Nanobody design against a MoaD/ThiS family protein

The target is a MoaD/ThiS family protein from Methanomethylovorans.

Target sequence: MKTSRSENISSTVSLSISMEPSKKQQKRMFFRYGTRYEDVLRELGINQETVILLKDGELVPLDEVASSGNLSIKKITSQG

Starting nanobody, numbered sequentially along the chain: QVQLVESGGGLVQAGGSLRLSCAASGSIKNVRTKGWYRQAPGKERELVAAIGLLYAPIYADSVKGRFTISRDNAKNTVYLQMNSLKPEDTAVYYCNFMEVDPDDDEISEDDYWGKGTPVTVSS

In silico complex, binder last:
Amino acid sequence: MKTSRSENISSTVSLSISMEPSKKQQKRMFFRYGTRYEDVLRELGINQETVILLKDGELVPLDEVASSGNLSIKKITSQG
Amino acid sequence: QVQLVESGGGLVQAGGSLRLSCAASGSIKNVRTKGWYRQAPGKERELVAAIGLLYAPIYADSVKGRFTISRDNAKNTVYLQMNSLKPEDTAVYYCNFMEVDPDDDEISEDDYWGKGTPVTVSS
Repeated sequence: MKTSRSENISSTVSLSISMEPSKKQQKRMFFRYGTRYEDVLRELGINQETVILLKDGELVPLDEVASSGNLSIKKITSQG
Repeated sequence: QVQLVESGGGLVQAGGSLRLSCAASGSIKNVRTKGWYRQAPGKERELVAAIGLLYAPIYADSVKGRFTISRDNAKNTVYLQMNSLKPEDTAVYYCNFMEVDPDDDEISEDDYWGKGTPVTVSS
């Protein structure tokens, strides 16, 4: 018997997004499959030059295609 | 305090159509996405459709081709046209406006949610 799992190949990506250093809230946002992390930041209005991204705890480049999971946006604060 | 008010729900036979509206009582700064969600009894709330600044609308796979989200930014309103309705579309439908302040060290803690509009699709 052939079992199809095509329903697990979604046309949307679900990201649970939090910003560090504040961890008061995660927001669940949805994006079209194929969206890159830089596009996620642009939709949020966040200047990509001011942040780094951790996807499920691992650093990811801005031009990588997003996958579902937890996205932590860490502000880069310059301390003189 | 801004409130979201849904309208247009009701009872409809399978194969029918409904048009939902969601209006905000005032302007909300920094709204990034607007969406429709639904929750059937005993089930978790699920995305139906969303529209953002950058993307063409996105839809749950279960409603693609049947539902259309649209917006009127001048009226602070989002719509959901629901065609070819099925009994499994029966749920309470909620609209959501998501605020994100890009200059804050945190994503806003409060989304704006409507109180919901029930939709019942009979066979």

Every structure and binding effect described here is a prediction from computation, not a measurement.

Step 1. The swaps are R to T at position 32 in CDR1 and L to R at position 53 in CDR2. R32 rests against L44 in a target helix, and the backbone of L53 hydrogen-bonds to target E43. For this variant, predicted binding persists essentially unchanged, so the starting nanobody remains the working design. T32 hydrogen-bonds to the side chain and backbone of target E43, while R53 keeps its backbone bond and also reaches the target backbone at R42 and E43. These bonds may merely offset the lost L44 packing.

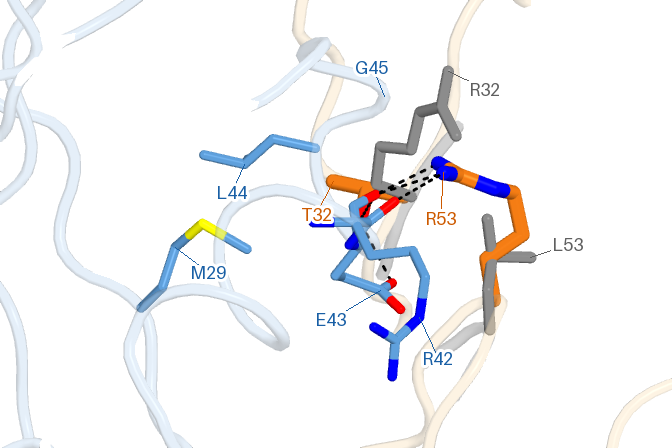
R to T at position 32 and L to R at position 53 near target R42, E43 and L44, with old side chains gray, new ones orange and target residues blue. The close-ups each come from a single predicted structure, whose polar contacts are dashed; the text follows the consensus of the predictions, so the two can differ.

Step 2. In CDR2, the swaps are L to R at position 54 and Y to Q at position 55. L54 lies against target R42 and E43, bonding to E43 through its backbone, and Y55 contacts target F31 and D39. Relative to the working design, computed binding deteriorates sharply, and the pair is dropped. The variant has no reliable placement on the target. Replacing two largely nonpolar side chains with flexible polar ones may undo the loop's fit against the helix.

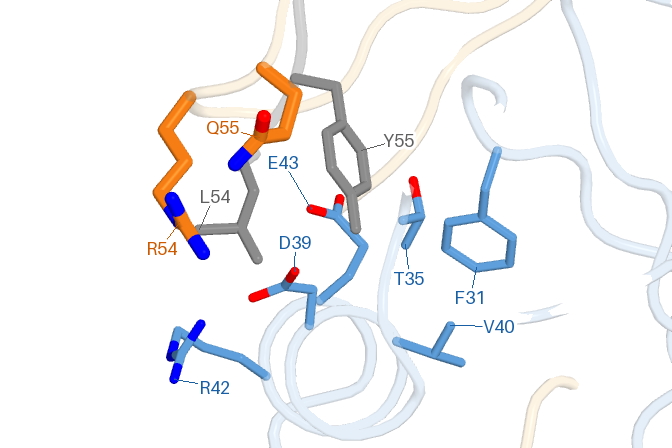
L to R at position 54 and Y to Q at position 55, overlaid on the earlier pose near target F31, D39, R42 and E43.

Step 3. The swaps are R to K at position 32, which contacts target L44, and G to A at position 52 in CDR2, which only grazes target E43. With these, the modelled complex seems far more loosely bound, and neither is kept. No dependable pose emerges, so contacts cannot explain the loss. CDR2 may need glycine's small size or flexibility, though the lysine could also be responsible.

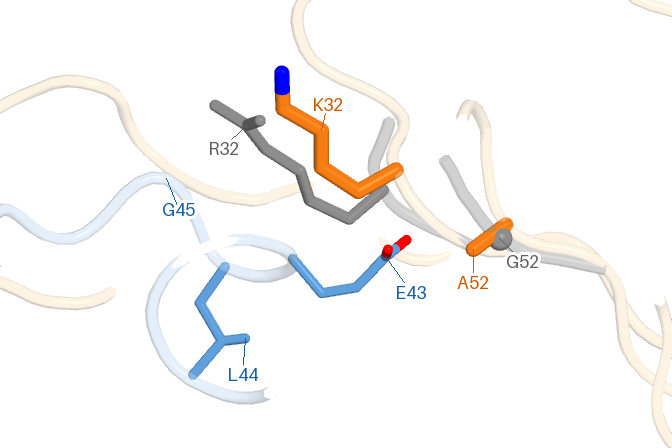
R to K at position 32 and G to A at position 52, overlaid on the earlier pose near target E43, L44 and G45.

Step 4. In CDR3, the swaps are S to G at position 108 and E to L at position 109. The S108 backbone bonds to target K27, and E109 sits against target K24 and Q25. The computed result is a probable gain in affinity, and this becomes the working design. G108 makes little contact, but L109 settles onto I17, M19 and K27 in the target's strands. Binder I107 trades target I17 for I46, and binder D105 loses its salt bridge to target K75. Burying leucine on a hydrophobic patch plausibly helps, perhaps with glycine letting the loop shift.

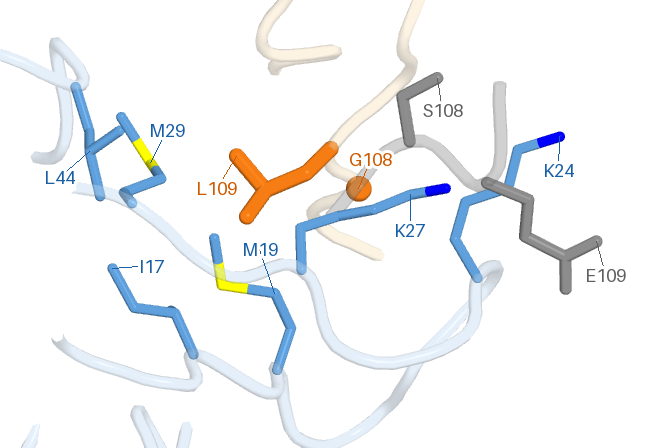
S to G at position 108 and E to L at position 109 near target I17, M19, K24 and K27, with the old binder overlaid on the new pose.

Step 5. Also in CDR3, the swaps are V to I at position 100, which contacts target L44, and D to M at position 104, whose backbone bonds to target K75. The model suggests that the pair does not change binding, and the working design stands. I100 reaches target I46 as well as L44, but binder I107 loses I46, and M104 only brushes target K75. The gains and losses may cancel.

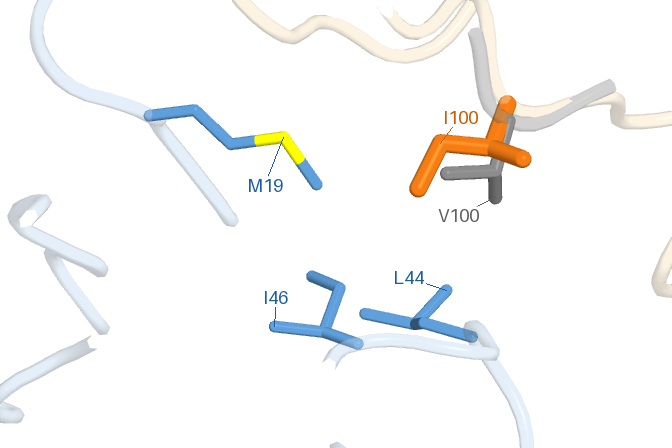
V to I at position 100 near target M19, L44 and I46.

Step 6. The swaps are R to W at position 32 and Y to R at position 55. In the working design, these residues lean on target L44 and E43 respectively. For this variant, predicted binding falls steeply, and it is discarded. The model cannot settle on a pose, leaving the cause unclear. Both swaps reshape side chains along the same target helix, which may be too much disturbance.

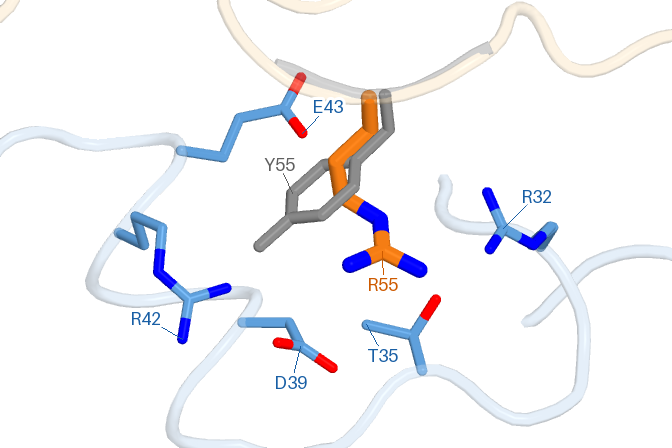
Y to R at position 55 near target D39, R42 and E43.

Step 7. The swaps are R to D at position 32, next to target L44, and Y to W at position 55, next to target E43. Relative to the working design, computed binding is much weaker, and neither carries forward. Again the placement is uncertain. Aspartate could be repelled by target E43, or the larger ring might not fit.

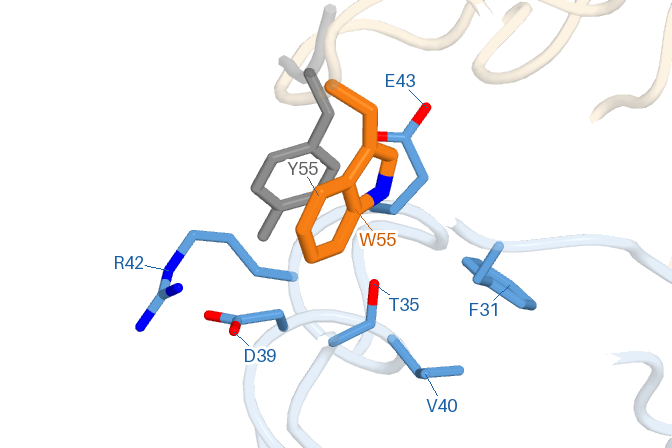
Y to W at position 55 near target F31, D39, R42 and E43.

Step 8. The swaps are G to R at position 52, which scarcely meets target E43, and Y to F at position 55, which rests on it. With these, the predicted complex seems much more loosely bound, so the working design stays. R52 contacts target E43 and F55 contacts D39 and E43, but binder T33 loses E43 and binder I58 loses target T12. A long side chain at 52 may displace its neighbours, although the missing tyrosine hydroxyl could matter too.

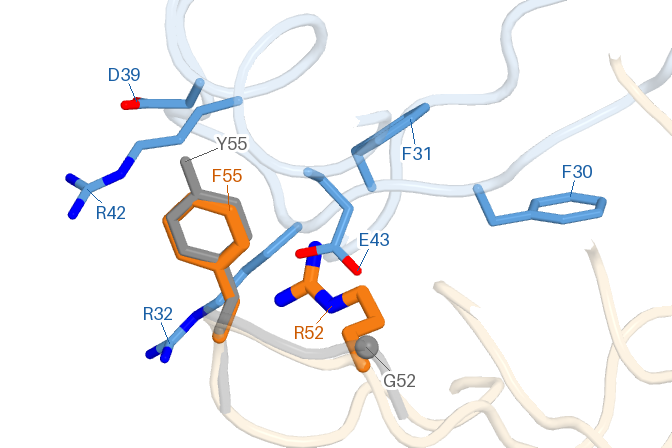
G to R at position 52 and Y to F at position 55 near target F31, D39, R42 and E43.

Step 9. The swaps are I to L at position 107, which contacts target M19 and I46, and G to S at position 108, which skims target M19 and K24. The prediction is a likely gain in affinity, and both enter the working design. L107 keeps its predecessor's partners and adds target K75, while the restored S108 lies against target K24. Binder L109 gains target M29, and binder E106 forms a backbone-to-backbone bond with target S22. Leucine's branching may suit the pocket better, or serine may steady the loop.

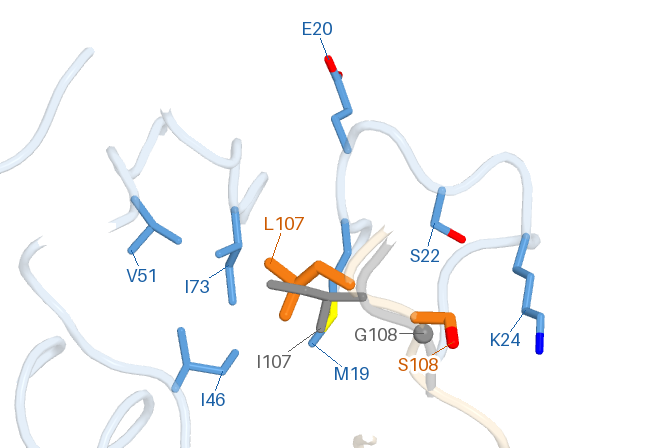
I to L at position 107 and G to S at position 108 near target M19, S22, K24 and I46.

Step 10. The swaps are Y to R at position 55 and L to I at position 107. Y55 now contacts target D39 and E43, with a backbone bond to E43, and L107 touches target M19, I46 and K75. The modelled complex suggests that the pair loosens binding, and it is set aside. R55 retains only packing on E43, I107 no longer reaches K75, and the bond from binder E106 to target S22 disappears. Thinner contact in either loop could account for the loss.

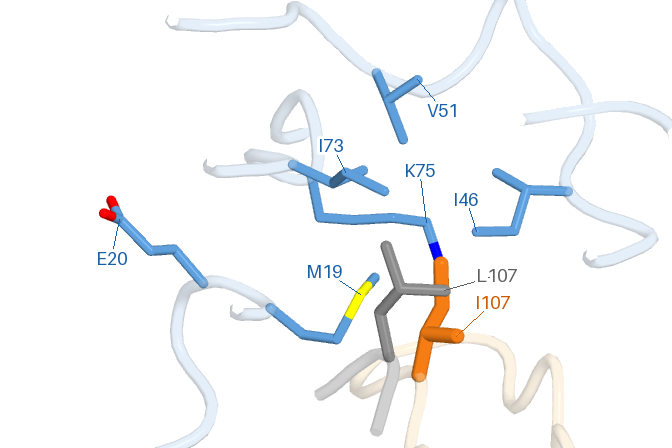
L to I at position 107 near target M19, I46 and K75.

Step 11. The swaps are G to S at position 52, marginally in contact with target E43, and D to E at position 105, at the fringe of target P21 and K75. For this variant, predicted binding deteriorates, and neither swap stays. E105 remains peripheral. S52 hydrogen-bonds to target E43, but binder L53 and L54 both lose their backbone bonds to it. One new bond seems to displace two, which fits the idea that position 52 has little room.

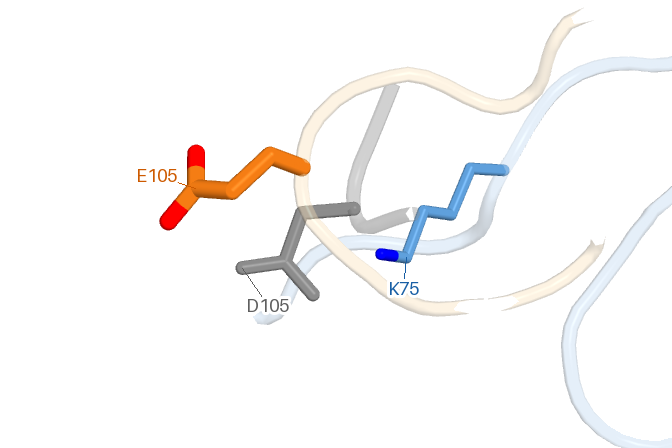
D to E at position 105 near target K75.

Step 12. The swaps are L to M at position 53, whose backbone bonds to target E43, and S to R at position 108, which adjoins target K24. Compared with the working design, computed binding weakens, and the pair is dropped. M53 preserves the backbone bond. R108 leaves K24 and only grazes target M19, and binder D110 loses its salt bridge to K24. A positive charge beside that lysine may unsettle this stretch of CDR3.

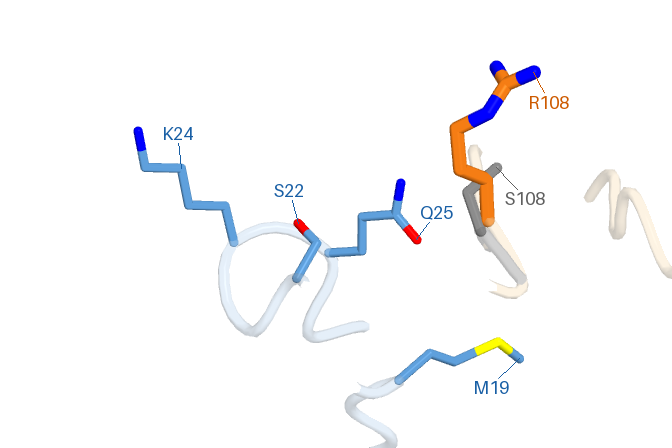
S to R at position 108 near target M19, S22, K24 and Q25.

Step 13. The swaps are L to I at position 53, bonded through its backbone to target E43, and S to Y at position 108, beside target K24. With these, the modelled complex seems more loosely bound, and the working design is retained. Both contacts survive, but binder L107 trades target I46 for I73, and binder L109 and E106 lose target M29 and S22 respectively. The bulky ring may shift CDR3 in a way that new contacts elsewhere do not repay.

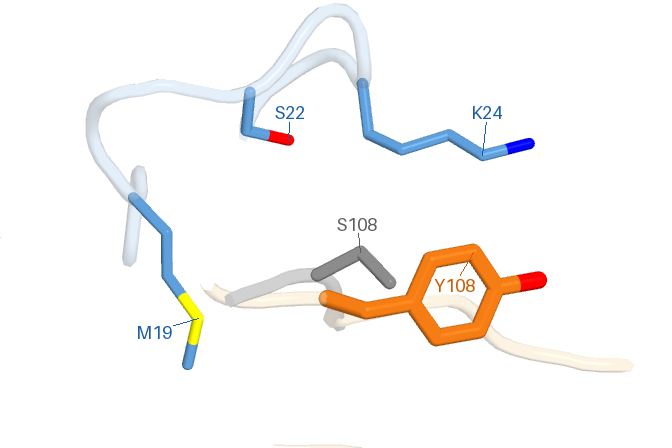
S to Y at position 108 near target M19, S22 and K24.

Step 14. The swaps are I to W at position 58 in CDR2 and L to F at position 107. I58 covers target T12, F30, F31 and R32, while L107 meets target M19, I46 and K75. The computed verdict is a large probable loss in affinity, and neither is adopted. W58 loses F31, and F107 gives up I46 while reaching target E20, V51 and I73. Framework residues Y37 and D61 lose target F30 and S11 respectively. One or both rings may be too large, moving the nanobody off its seat.

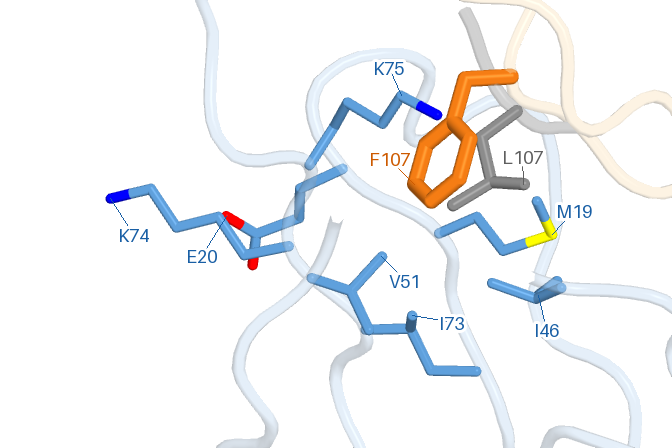
L to F at position 107 near target M19, I46, V51, I73 and K75.

Step 15. The swaps are Y to K at position 55, which contacts target D39 and E43, and D to Y at position 110 in CDR3, which forms a salt bridge with target K24. The model suggests that these loosen binding, so the working design stands. K55 keeps E43, touches target F31 and bonds to the target backbone at F30, while Y110 only brushes target Q25. Binder Y37 loses its packing on F30. Giving up the salt bridge, the ring at 55 or both probably outweighs the additions.

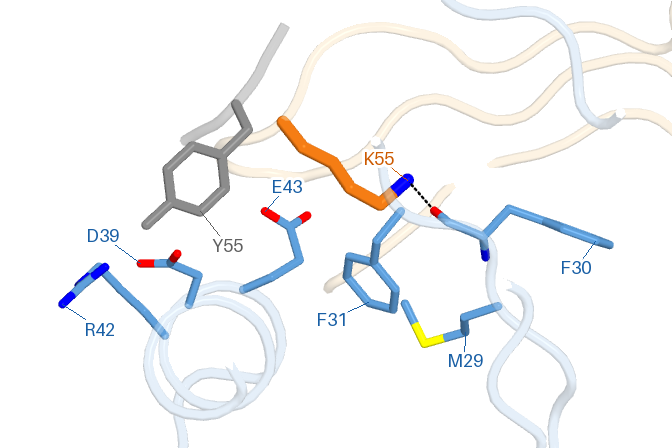
Y to K at position 55 near target F30, F31, D39 and E43.

Step 16. The swaps are L to R at position 53, with its backbone bond to target E43, and P to D at position 102 in CDR3, which hardly touches target G45. For this variant, predicted binding improves, and it becomes the working design. R53 keeps the same bond. D102 lies against target I46, hydrogen-bonds to the target backbone at N47 and forms a salt bridge with target K75. Binder V100 gains target M19 and I46, though binder E106 loses target P21 and S22. The contacts point to aspartate as the likelier contributor, but it is not tested alone.

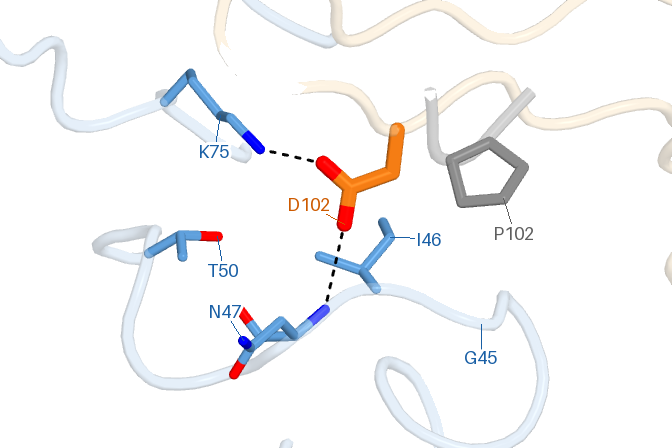
P to D at position 102 near target G45, I46, N47 and K75.

Step 17. The swaps are V to K at position 100 and L to A at position 107. V100 contacts target M19, L44 and I46, and L107 contacts target M19, I46, I73 and K75. Relative to the working design, computed binding deteriorates greatly, and both are dropped. K100 loses M19, and A107 only skims target M19 and S22. Alanine probably leaves the hydrophobic pocket underfilled, while lysine brings a charge to its edge.

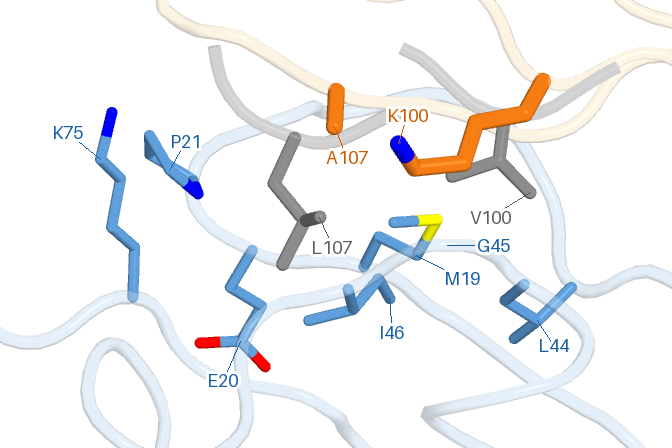
V to K at position 100 and L to A at position 107 near target M19, L44, I46 and K75.

Step 18. The swaps are V to G at position 100, which sits on target M19, L44 and I46, and S to A at position 108, which sits on target K24. With these, the predicted complex seems far more loosely bound, and the working design stays. G100 makes only faint contact with L44, and A108 loses K24. Stripping valine from the hydrophobic patch is a plausible cause, though alanine may contribute.

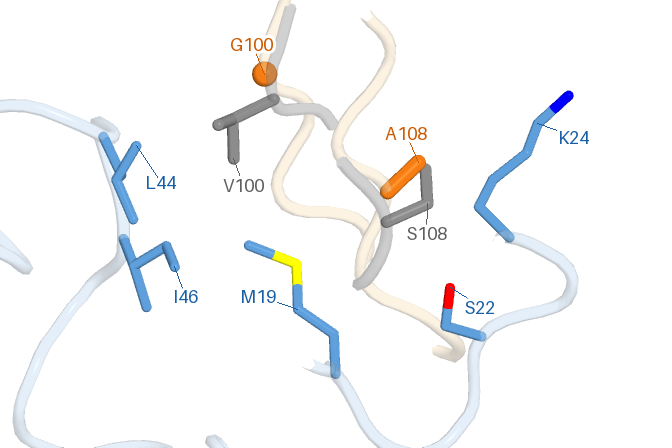
V to G at position 100 and S to A at position 108 near target M19, K24, L44 and I46.

The best design overall comes from step 16. It has a confidently modelled interface and is predicted to bind far better than the start. It carries L to R at position 53, P to D at position 102, I to L at position 107 and E to L at position 109.

Final sequence: QVQLVESGGGLVQAGGSLRLSCAASGSIKNVRTKGWYRQAPGKERELVAAIGRLYAPIYADSVKGRFTISRDNAKNTVYLQMNSLKPEDTAVYYCNFMEVDDDDDELSLDDYWGKGTPVTVSS

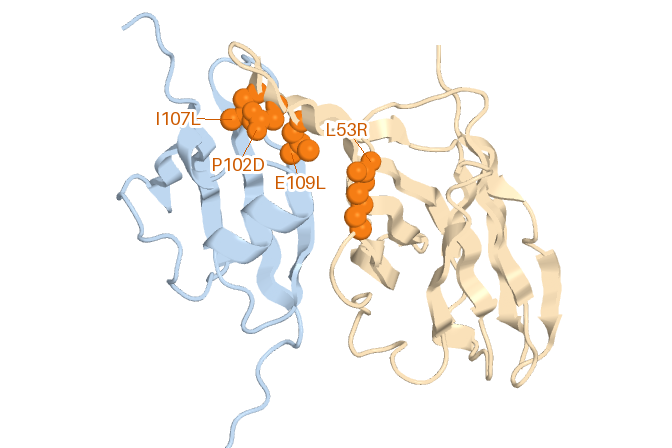
The whole final complex, with the target pale blue, the binder pale orange and side chains that differ from the start as orange spheres.

Since swaps always come in pairs, preferences at single positions are inferences. The predictions favor medium-sized aliphatic side chains in CDR3, with V100, L107 and L109 covering the target patch of I17, M19, M29, L44, I46 and I73. Isoleucine appears tolerable at 100. Around that patch, they favor acidic residues facing the target's lysines, with D102 at K75, D110 at K24 and D111 at K27, and serine at 108.

Along the target helix, the predictions favor keeping G52, L54 and Y55, with the CDR2 backbone bonded to target E43. Position 53 binds mainly through its backbone and appears to accept arginine. Binder R32 meets target L44, and threonine is its only replacement seen without a predicted loss. Binder I58, Y37 and L47 cover target F30, while binder D61 and K64 bond to target S11.

The predictions argue against adding a side chain at 52, replacing Y55, putting large rings at 58 or 107, adding bulk at 108, and shrinking or charging the residues on the hydrophobic patch. Extra contacts appear to be of little use when they displace these anchors.